# Fitting a nanobody to the helical face of an HPt domain

How does a protein grip a surface that is oily and charged at once? The site here, on a histidine-containing phosphotransfer (HPt) domain protein from Propionivibrio, placed tryptophan, phenylalanine and methionine among arginines, glutamates and histidines, nearly all on helices. Covering nonpolar groups like these can pay well, but stripping water from their polar neighbors has a cost.

The target sequence: MNEVKQDAAVRQQESAGTTSTSSALASLRRIRIDEALARFGGDQERYIHWLIEFTEHGPNAAAQIRQAITNGTIDAATKLAHALKGRTGMLGMGELHAICQTLELALRSGDPPLMWLEELETAVDEMRAQITTALGPGR

The starting nanobody: QVQLVESGGGLVQPGGRLRLSCAASGFIDDDAFMQWYRQSPGTERELVAAIFLADSRTDYGDSVKGRFTISRDNAKTTVYLEMNSLKPEDTATYYCSAFYDDKDYWGRGTQVTVSS

Computed backbone of the complex, before any changes:
């Protein structure tokens, strides 16, 4: 069909947009895809590039935040949480963005961060997994 | 409040080079996502290049890969677009944009004209 084949009127990857790419993007949950995609000028390929990069960046960032908290380097943890907030906001990951914001506030205020860190780690892994399933190798 | 000001546009011959600058006034930090767009009259706005300031990771539109480079200064207040091997098709108004603190910001644009 159109996802792996061309019909007579359809270009190699897409007809009016990527049929299989558009379906893969639409399958993602907890992402405001239309809002984020507008930020990339509607260029699905550019948006997908950053989503796929998040599958490595997100878990690495979460691990760095945990390490900073464990080491007592709260200013470093705060800076890392702030940067991840920006990344998730840009990508339209509203739930992750909100968790990052709450964690950042807790770190700045001296409030216990562990519950928010655990929420962050869970949400990051769930996001990584769904992106990998929808857009990863073999797409 | 963030304000973005582009500079460095102008008239250049095919094969030439230009460097655009986007200076941010107001507070902006490592969570900003900075982009260059371009638009010619009668065309859709096209994403040219993007950079996350936090880790300096970049991406480029297909039409400019290998010719353009987005970068930032050490003070994190200015983003650059180095444009090499310019073509008449690169003629456009170039806009800087930022996504920061849940808001989108746009500059007024700078004109680049590639013509003999």
């Amino acid at each position: 069909m159109n996802e792996v084949k061309q019909d007579a009127a359809v270009r190699q990857q897409e007809s009016a947009g990527t049929t299989s790419t558009s379906s893969a993007l639409a399958s993602l949950r907890r992402i405001r895809i239309d809002e984020a995609l507008a930020r990339f000028g509607g260029d699905q390929e550019r948006y997908i590039h950053w989503l796929i990069e998040f599958t490595e960046h997100g878990p690495n960032a979460a691990a760095q935040i945990r390490q900073a908290i464990t080491n007592g380097t709260i200013d470093a943890a705060t800076k890392l949480a702030h940067a991840l907030k920006g990344r998730t906001g840009m990508l339209g990951m509203g739930e992750l963005h909100a968790i990052c914001q709450t964690l950042e506030l807790a770190l700045r205020s001296g409030d216990p961060p562990l519950m928010w860190l655990e929420e962050l780690e869970t949400a990051v892994d769930e996001m990584r997994a769904q992106i990998t399933t929808a857009l990863g190798p073999g797409r | 409040q963030v304000q973005l000001v582009e500079s460095g546009g102008g008239l250049v011959q095919p094969g030439g080079r230009l460097r655009l600058s986007c200076a941010a006034s107001g507070f902006i930090d490592d969570d900003a996502f900075m982009q260059w767009y371009r638009q010619s009259p009668g065309t859709e706005r096209e994403l040219v290049a993007a950079i996350f300031l936090a880790d300096s990771r970049t991406d480029y539109g297909d039409s400019v890969k290998g010719r353009f480079t987005i970068s930032r200064d050490n003070a994190k207040t200015t983003v650059y677009l180095e444009m090499n091997s310019l073509k008449p098709e690169d003629t456009a108004t170039y806009y800087c944009s930022a996504f920061y603190d849940d808001k989108d910001y746009w500059g007024r644009g700078t004109q680049v004209t590639v013509s003999s």

Residues are numbered sequentially along each chain, without an antibody numbering scheme. Every structure and every change in binding described here was a prediction, and none was measured.

In the starting model, the binder's Phe33, Phe52 and Phe99 gathered around the target's Met90, with the first two also against Trp50. Binder aspartates paired with the target's Arg39, Arg46 and Arg87. This design was the first lead, and each candidate was made from, and compared with, the current lead.

## D31N and F33V

This pair of CDR1 mutations was computed to be strongly unfavorable. The binder's Phe33 had rested against the target's Phe40, Trp50 and Met90, whereas valine reached only Met90. Asn31 stayed against target His82, but gave up the hydrogen bond to it for one to the backbone of Gly86. The binder's Gln35 and Asp62 also lost polar links to the target. Lost aromatic contact was a plausible cause, although the two mutations could not be separated.

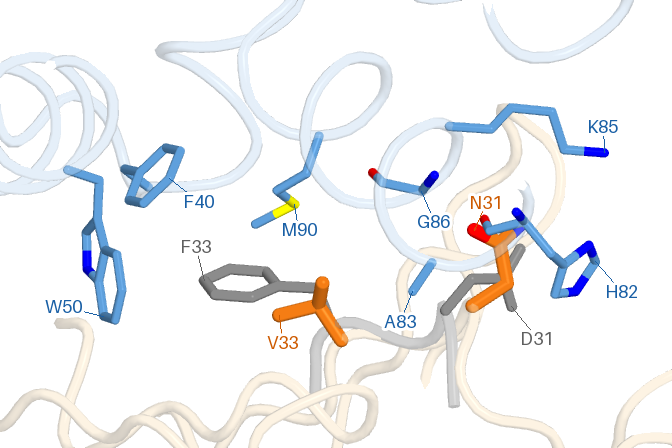
D31N and F33V near target Phe40, Trp50, His82 and Met90, with old side chains in gray, new ones in orange and target residues in blue. In every panel, a dashed line is a polar contact in that particular model; the discussion ignores those that don't recur across predictions.

## F52D and D59F

Exchanging a ring and an acid within CDR2 was also computed to be highly unfavorable. The binder's Asp52 formed a salt bridge with target Arg87, but abandoned the Trp50 and Met90 contacts of the phenylalanine. Binder Phe59 lay against target Arg46 without the former salt bridge, and no longer packed against His49 or Trp50. The composition was unchanged, so the placement of each kind of chemistry evidently mattered.

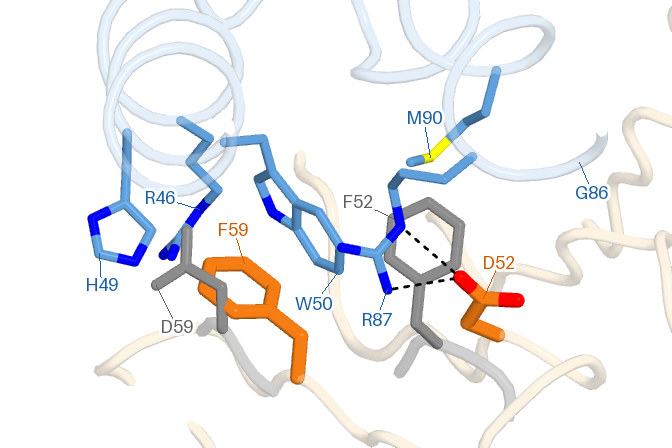
F52D and D59F beside target Arg46, His49, Trp50, Arg87 and Met90.

## T58A

T58A was computed to be essentially neutral, and the current lead stayed. The binder's threonine had only grazed target His49 and Trp50, and alanine still brushed Trp50. There was probably little interaction here to lose.

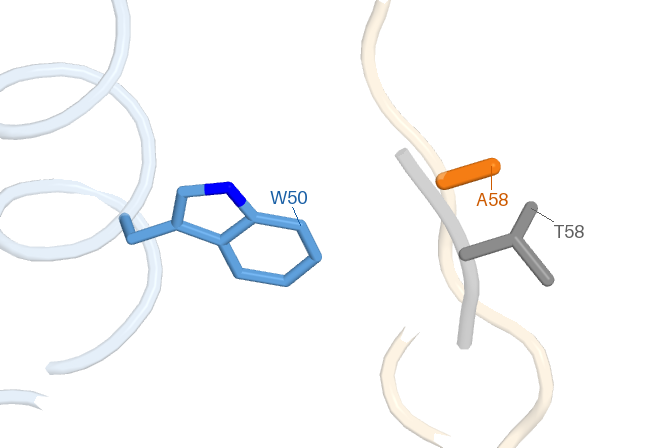
T58A next to target Trp50.

## F52I and R57G

Together, F52I and R57G were computed to be unfavorable. The binder's Ile52 kept the same target partners, Trp50, Arg87 and Met90. Binder Arg57 had lain against target Trp50 and formed a salt bridge with Glu53, while glycine retained only a glancing contact with Trp50. Binder Asp102 also lost its hydrogen bond to target His97. Poorer coverage of the tryptophan or a looser loop might explain the result, but neither mutation was tested alone.

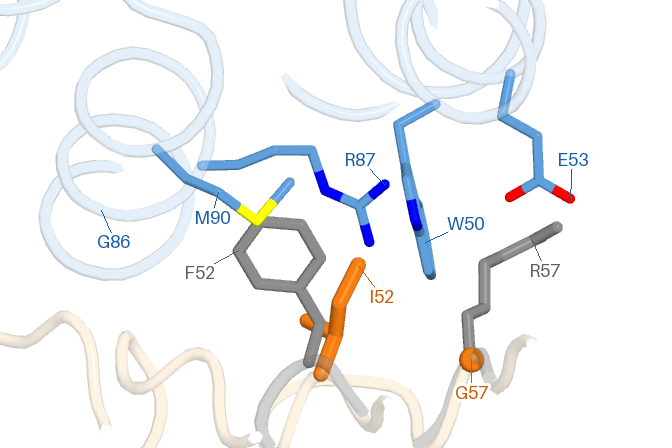
F52I and R57G with target Trp50, Glu53, Arg87 and Met90.

## D31Y and D55N

The candidate carrying D31Y and D55N was computed to be neither favorable nor unfavorable, and was not kept. The binder's Tyr31 sat against target His82 and Ala83 without the aspartate's hydrogen bond. Binder Asn55 gave up the salt bridge to target Arg87 and made only faint contacts. Either those polar links were worth little, as is common near water, or the larger ring made up for them.

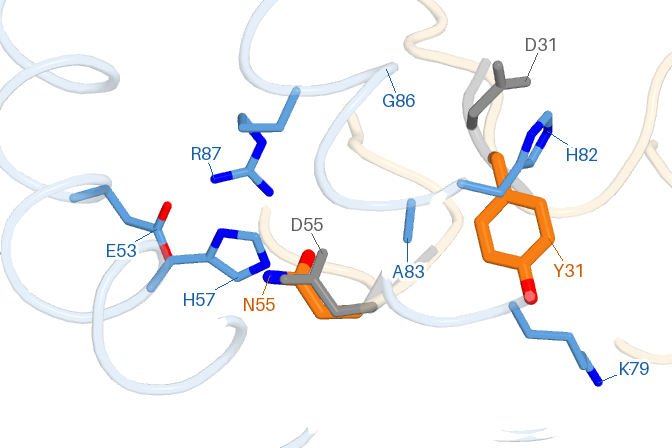
D31Y and D55N near target Glu53, His57, His82, Ala83 and Arg87.

## D59R

On its own, D59R was computed to be severely unfavorable. The binder's Asp59 had nestled against target Arg46, His49 and Trp50, forming a salt bridge with Arg46. With arginine there, no reliable binding pose emerged, so new contacts could not be read. A long positive side chain facing another arginine seemed a likely source of trouble.

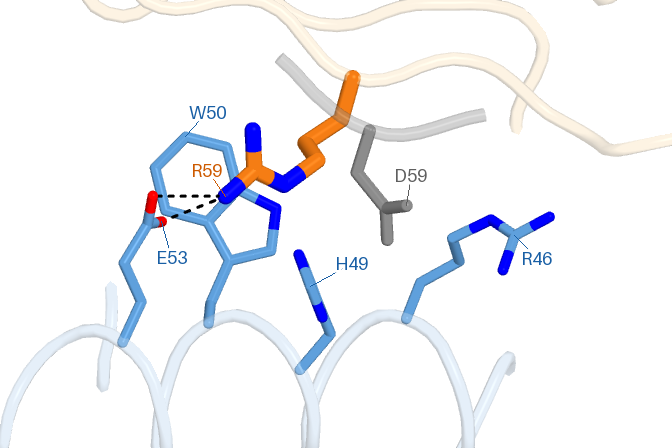
D59R with target Arg46, His49, Trp50 and Glu53.

## D30H and F33V

Combining D30H with F33V was computed to be very unfavorable. The binder's Asp30 had no persistent target contact, while Phe33 had packed against target Phe40, Trp50 and Met90. The mutant could not be placed on the target with confidence. Both candidates containing Val33 had now fared badly, which cast suspicion on the loss of the ring without isolating it.

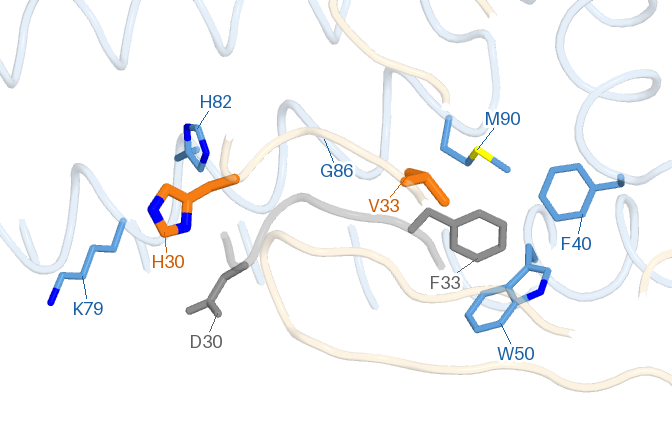
D30H and F33V near target Phe40, Trp50, His82 and Met90.

## R57A and F99Y

R57A with F99Y was computed to be favorable, and this candidate became the current lead. In CDR3, the binder's Tyr99 preserved the ring's contacts with target Arg39, Gly89 and Met90 and added a hydrogen bond to the Gly89 backbone. Binder Ala57 still packed against target Trp50, unlike the earlier glycine, though the salt bridge to Glu53 was gone. Binder Asp31 lost its hydrogen bond to target His82. The new hydroxyl might have helped, but the gain belonged to the pair, which evidently could do without the Glu53 bridge.

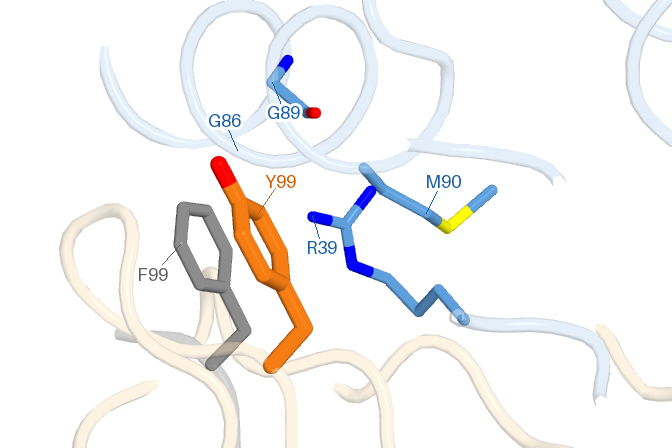
F99Y beside target Arg39, Gly89 and Met90.

## A54M and D55Y

These two bulkier side chains were computed to leave binding about unchanged, and the current lead stood. The binder's Met54 touched target Ala83, just as alanine had. Binder Tyr55 traded the salt bridge with target Arg87 for packing against His57. Nearby, the hydrogen bond to target His82 passed from binder Asp29 to Asp31. Once again, a candidate had lost the Arg87 bridge at no evident net cost.

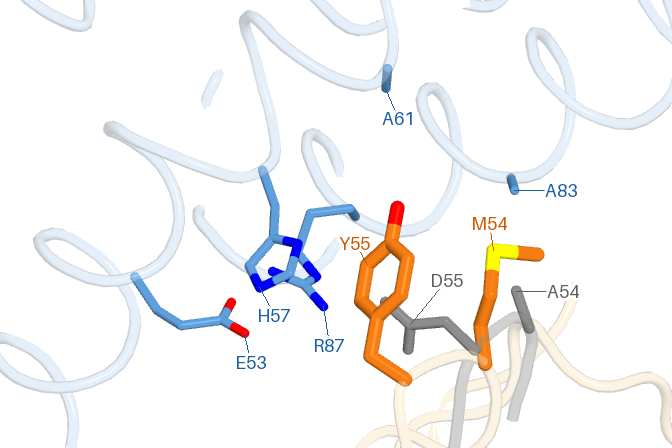
A54M and D55Y near target His57, Ala83 and Arg87.

## D31Y and D59Q

The combination of D31Y and D59Q was computed to be unfavorable. The binder's Tyr31 packed against target His82 and Ala83, where aspartate had met His82 and Gly86. Binder Gln59 kept its neighbors, target Arg46, His49 and Trp50, and formed hydrogen bonds to Trp50 and the Arg46 backbone, but it could not form the salt bridge. Since Tyr31 had appeared in a neutral candidate, the missing charge at 59 was the likelier cause, consistent with the phenylalanine and arginine results.

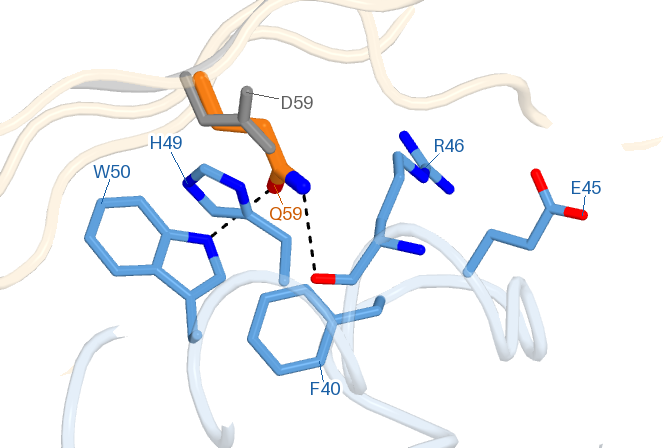
D59Q beside target Arg46, His49 and Trp50.

## F33P and D102L

A strongly unfavorable change was computed for F33P with D102L. The binder's Pro33 held on to target Met90 but lost Phe40 and Trp50. Binder Asp102 had been only loosely in touch with target His97, and leucine brushed Arg32 instead. The whole binder shifted, rearranging the CDR1 contacts with target His82 and pulling binder Asp59 off His49. Proline both removed the ring and constrained the backbone, and either might have unsettled the pose.

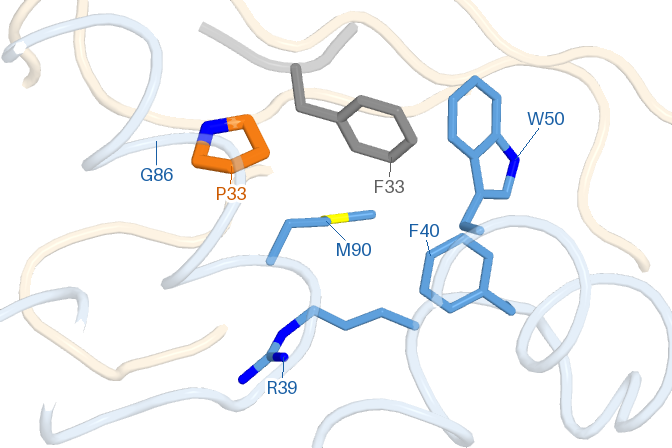
F33P with target Phe40, Trp50 and Met90.

## D55P and D102N

D55P and D102N together were computed to be markedly unfavorable. The binder's Pro55 replaced the salt bridge to target Arg87 with a backbone hydrogen bond to it and packing against His57. Binder Asn102 skimmed target His97, much as aspartate had. These contacts did not explain so large a loss, since other candidates had tolerated losing that bridge. Proline might have strained CDR2, or the charge at 102 might have mattered.

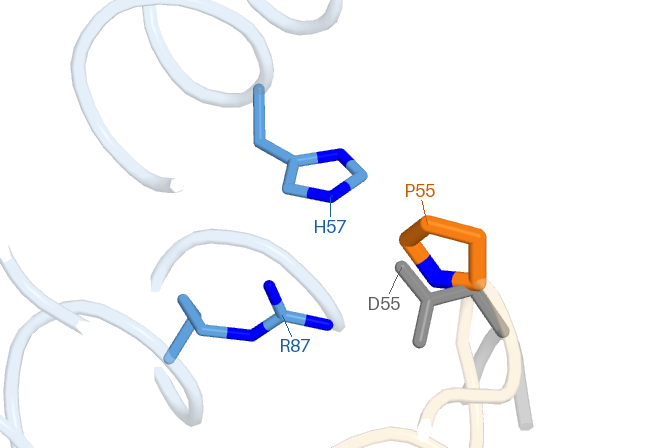
D55P next to target His57 and Arg87.

## D102E and D104A

This pair of CDR3 mutations was computed to be favorable and was carried forward in the current lead. The binder's Glu102, one methylene longer than aspartate, turned a marginal contact with target His97 into a hydrogen bond. Binder Ala104 lost the salt bridge to target Arg39 and made no lasting contact. Elsewhere, the backbone of binder Tyr60 gained a hydrogen bond to target Arg46, while binder Asp29 stopped packing against His82. Better reach at 102 was an attractive explanation, though removing the acid at 104 could also have contributed.

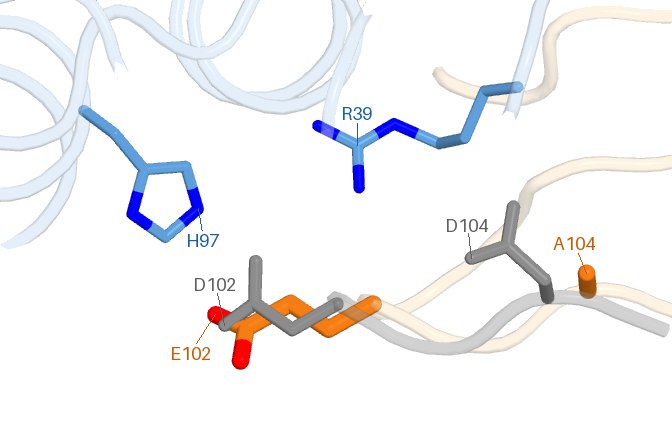
D102E and D104A with target Arg39 and His97.

## D31S

The single mutation D31S was computed to be favorable, and it joined the current lead. The binder's Asp31 had merely rested against target His82, whereas serine both packed and formed a hydrogen bond there. Binder Asp29 regained its packing against His82, although binder Phe52 lost contact with target Met90. A small, uncharged hydroxyl perhaps fitted this acid-rich loop more easily, and here the gain could be assigned to one mutation.

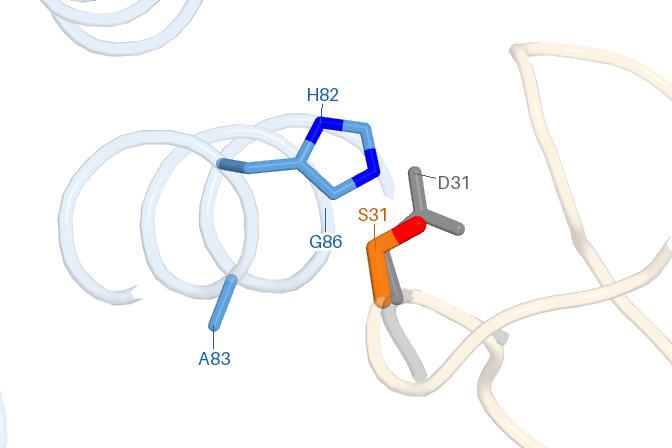
D31S beside target His82, Ala83 and Gly86.

## F33Y

Adding just a hydroxyl, through F33Y, was computed to be strongly unfavorable, so the current lead remained. Locally it looked like a gain: the binder's Tyr33 kept target Trp50 and Met90, reached Phe40, and formed a hydrogen bond with Trp50. But binder Gln35 lost its hydrogen bond to the target's Arg39 backbone, and binder Tyr37 lost both its hydrogen bond and its packing with Gly41. The hydroxyl might have crowded a snug, nonpolar spot and displaced those neighbors.

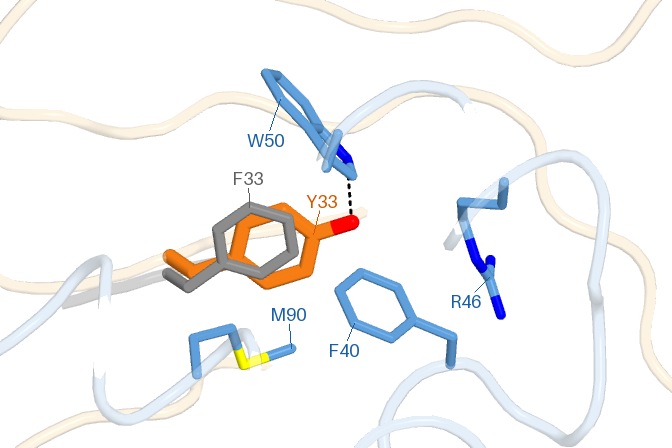
F33Y with target Phe40, Arg46, Trp50 and Met90.

## What this target asks of a binder

The best design carried D31S, R57A, F99Y, D102E and D104A. Its predicted interface was confident, and its computed binding was far more favorable than that of the start.

The final sequence: QVQLVESGGGLVQPGGRLRLSCAASGFIDDSAFMQWYRQSPGTERELVAAIFLADSATDYGDSVKGRFTISRDNAKTTVYLEMNSLKPEDTATYYCSAYYDEKAYWGRGTQVTVSS

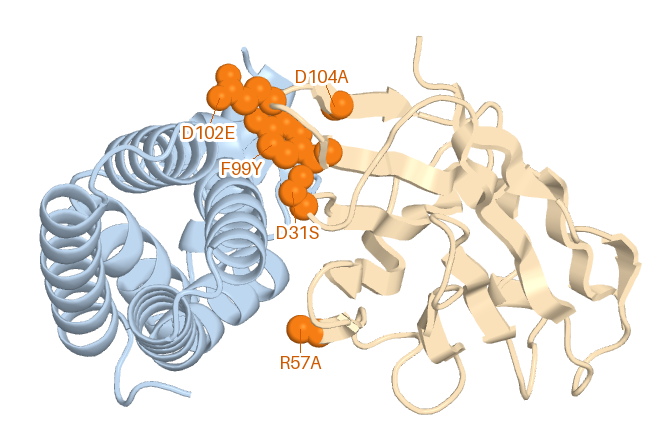
The whole final complex, with the target in pale blue, the binder in pale orange and side chains that differ from the start as orange spheres.

The predictions favored phenylalanine at binder position 33, against target Trp50 and Met90, and aspartate at 59, facing Arg46. Every candidate that changed either fared worse. They also favored keeping Phe52, although it was never changed alone. Binder Gln35, Tyr37 and Leu47, never mutated, held the target stretch from Arg39 to Gly41, with Leu47 also meeting Arg46.

Around this core, the predictions favored serine at binder position 31 for target His82. As parts of pairs, they favored alanine at 57 against Trp50 with tyrosine at 99 against Arg39 and Met90, and glutamate at 102 for His97 with alanine at 104. The Tyr99 hydrogen bond was absent from the final model, so it should not be relied on.

The predictions argued against shrinking the ring at 33 or adding a hydroxyl to it, against a neutral or positive residue at 59, and, less directly, against proline at 33 or 55. Salt bridges were not equal: those from binder positions 55, 57 and 104 could be given up in suitable combinations, while no candidate gave up the one from 59 without a predicted cost.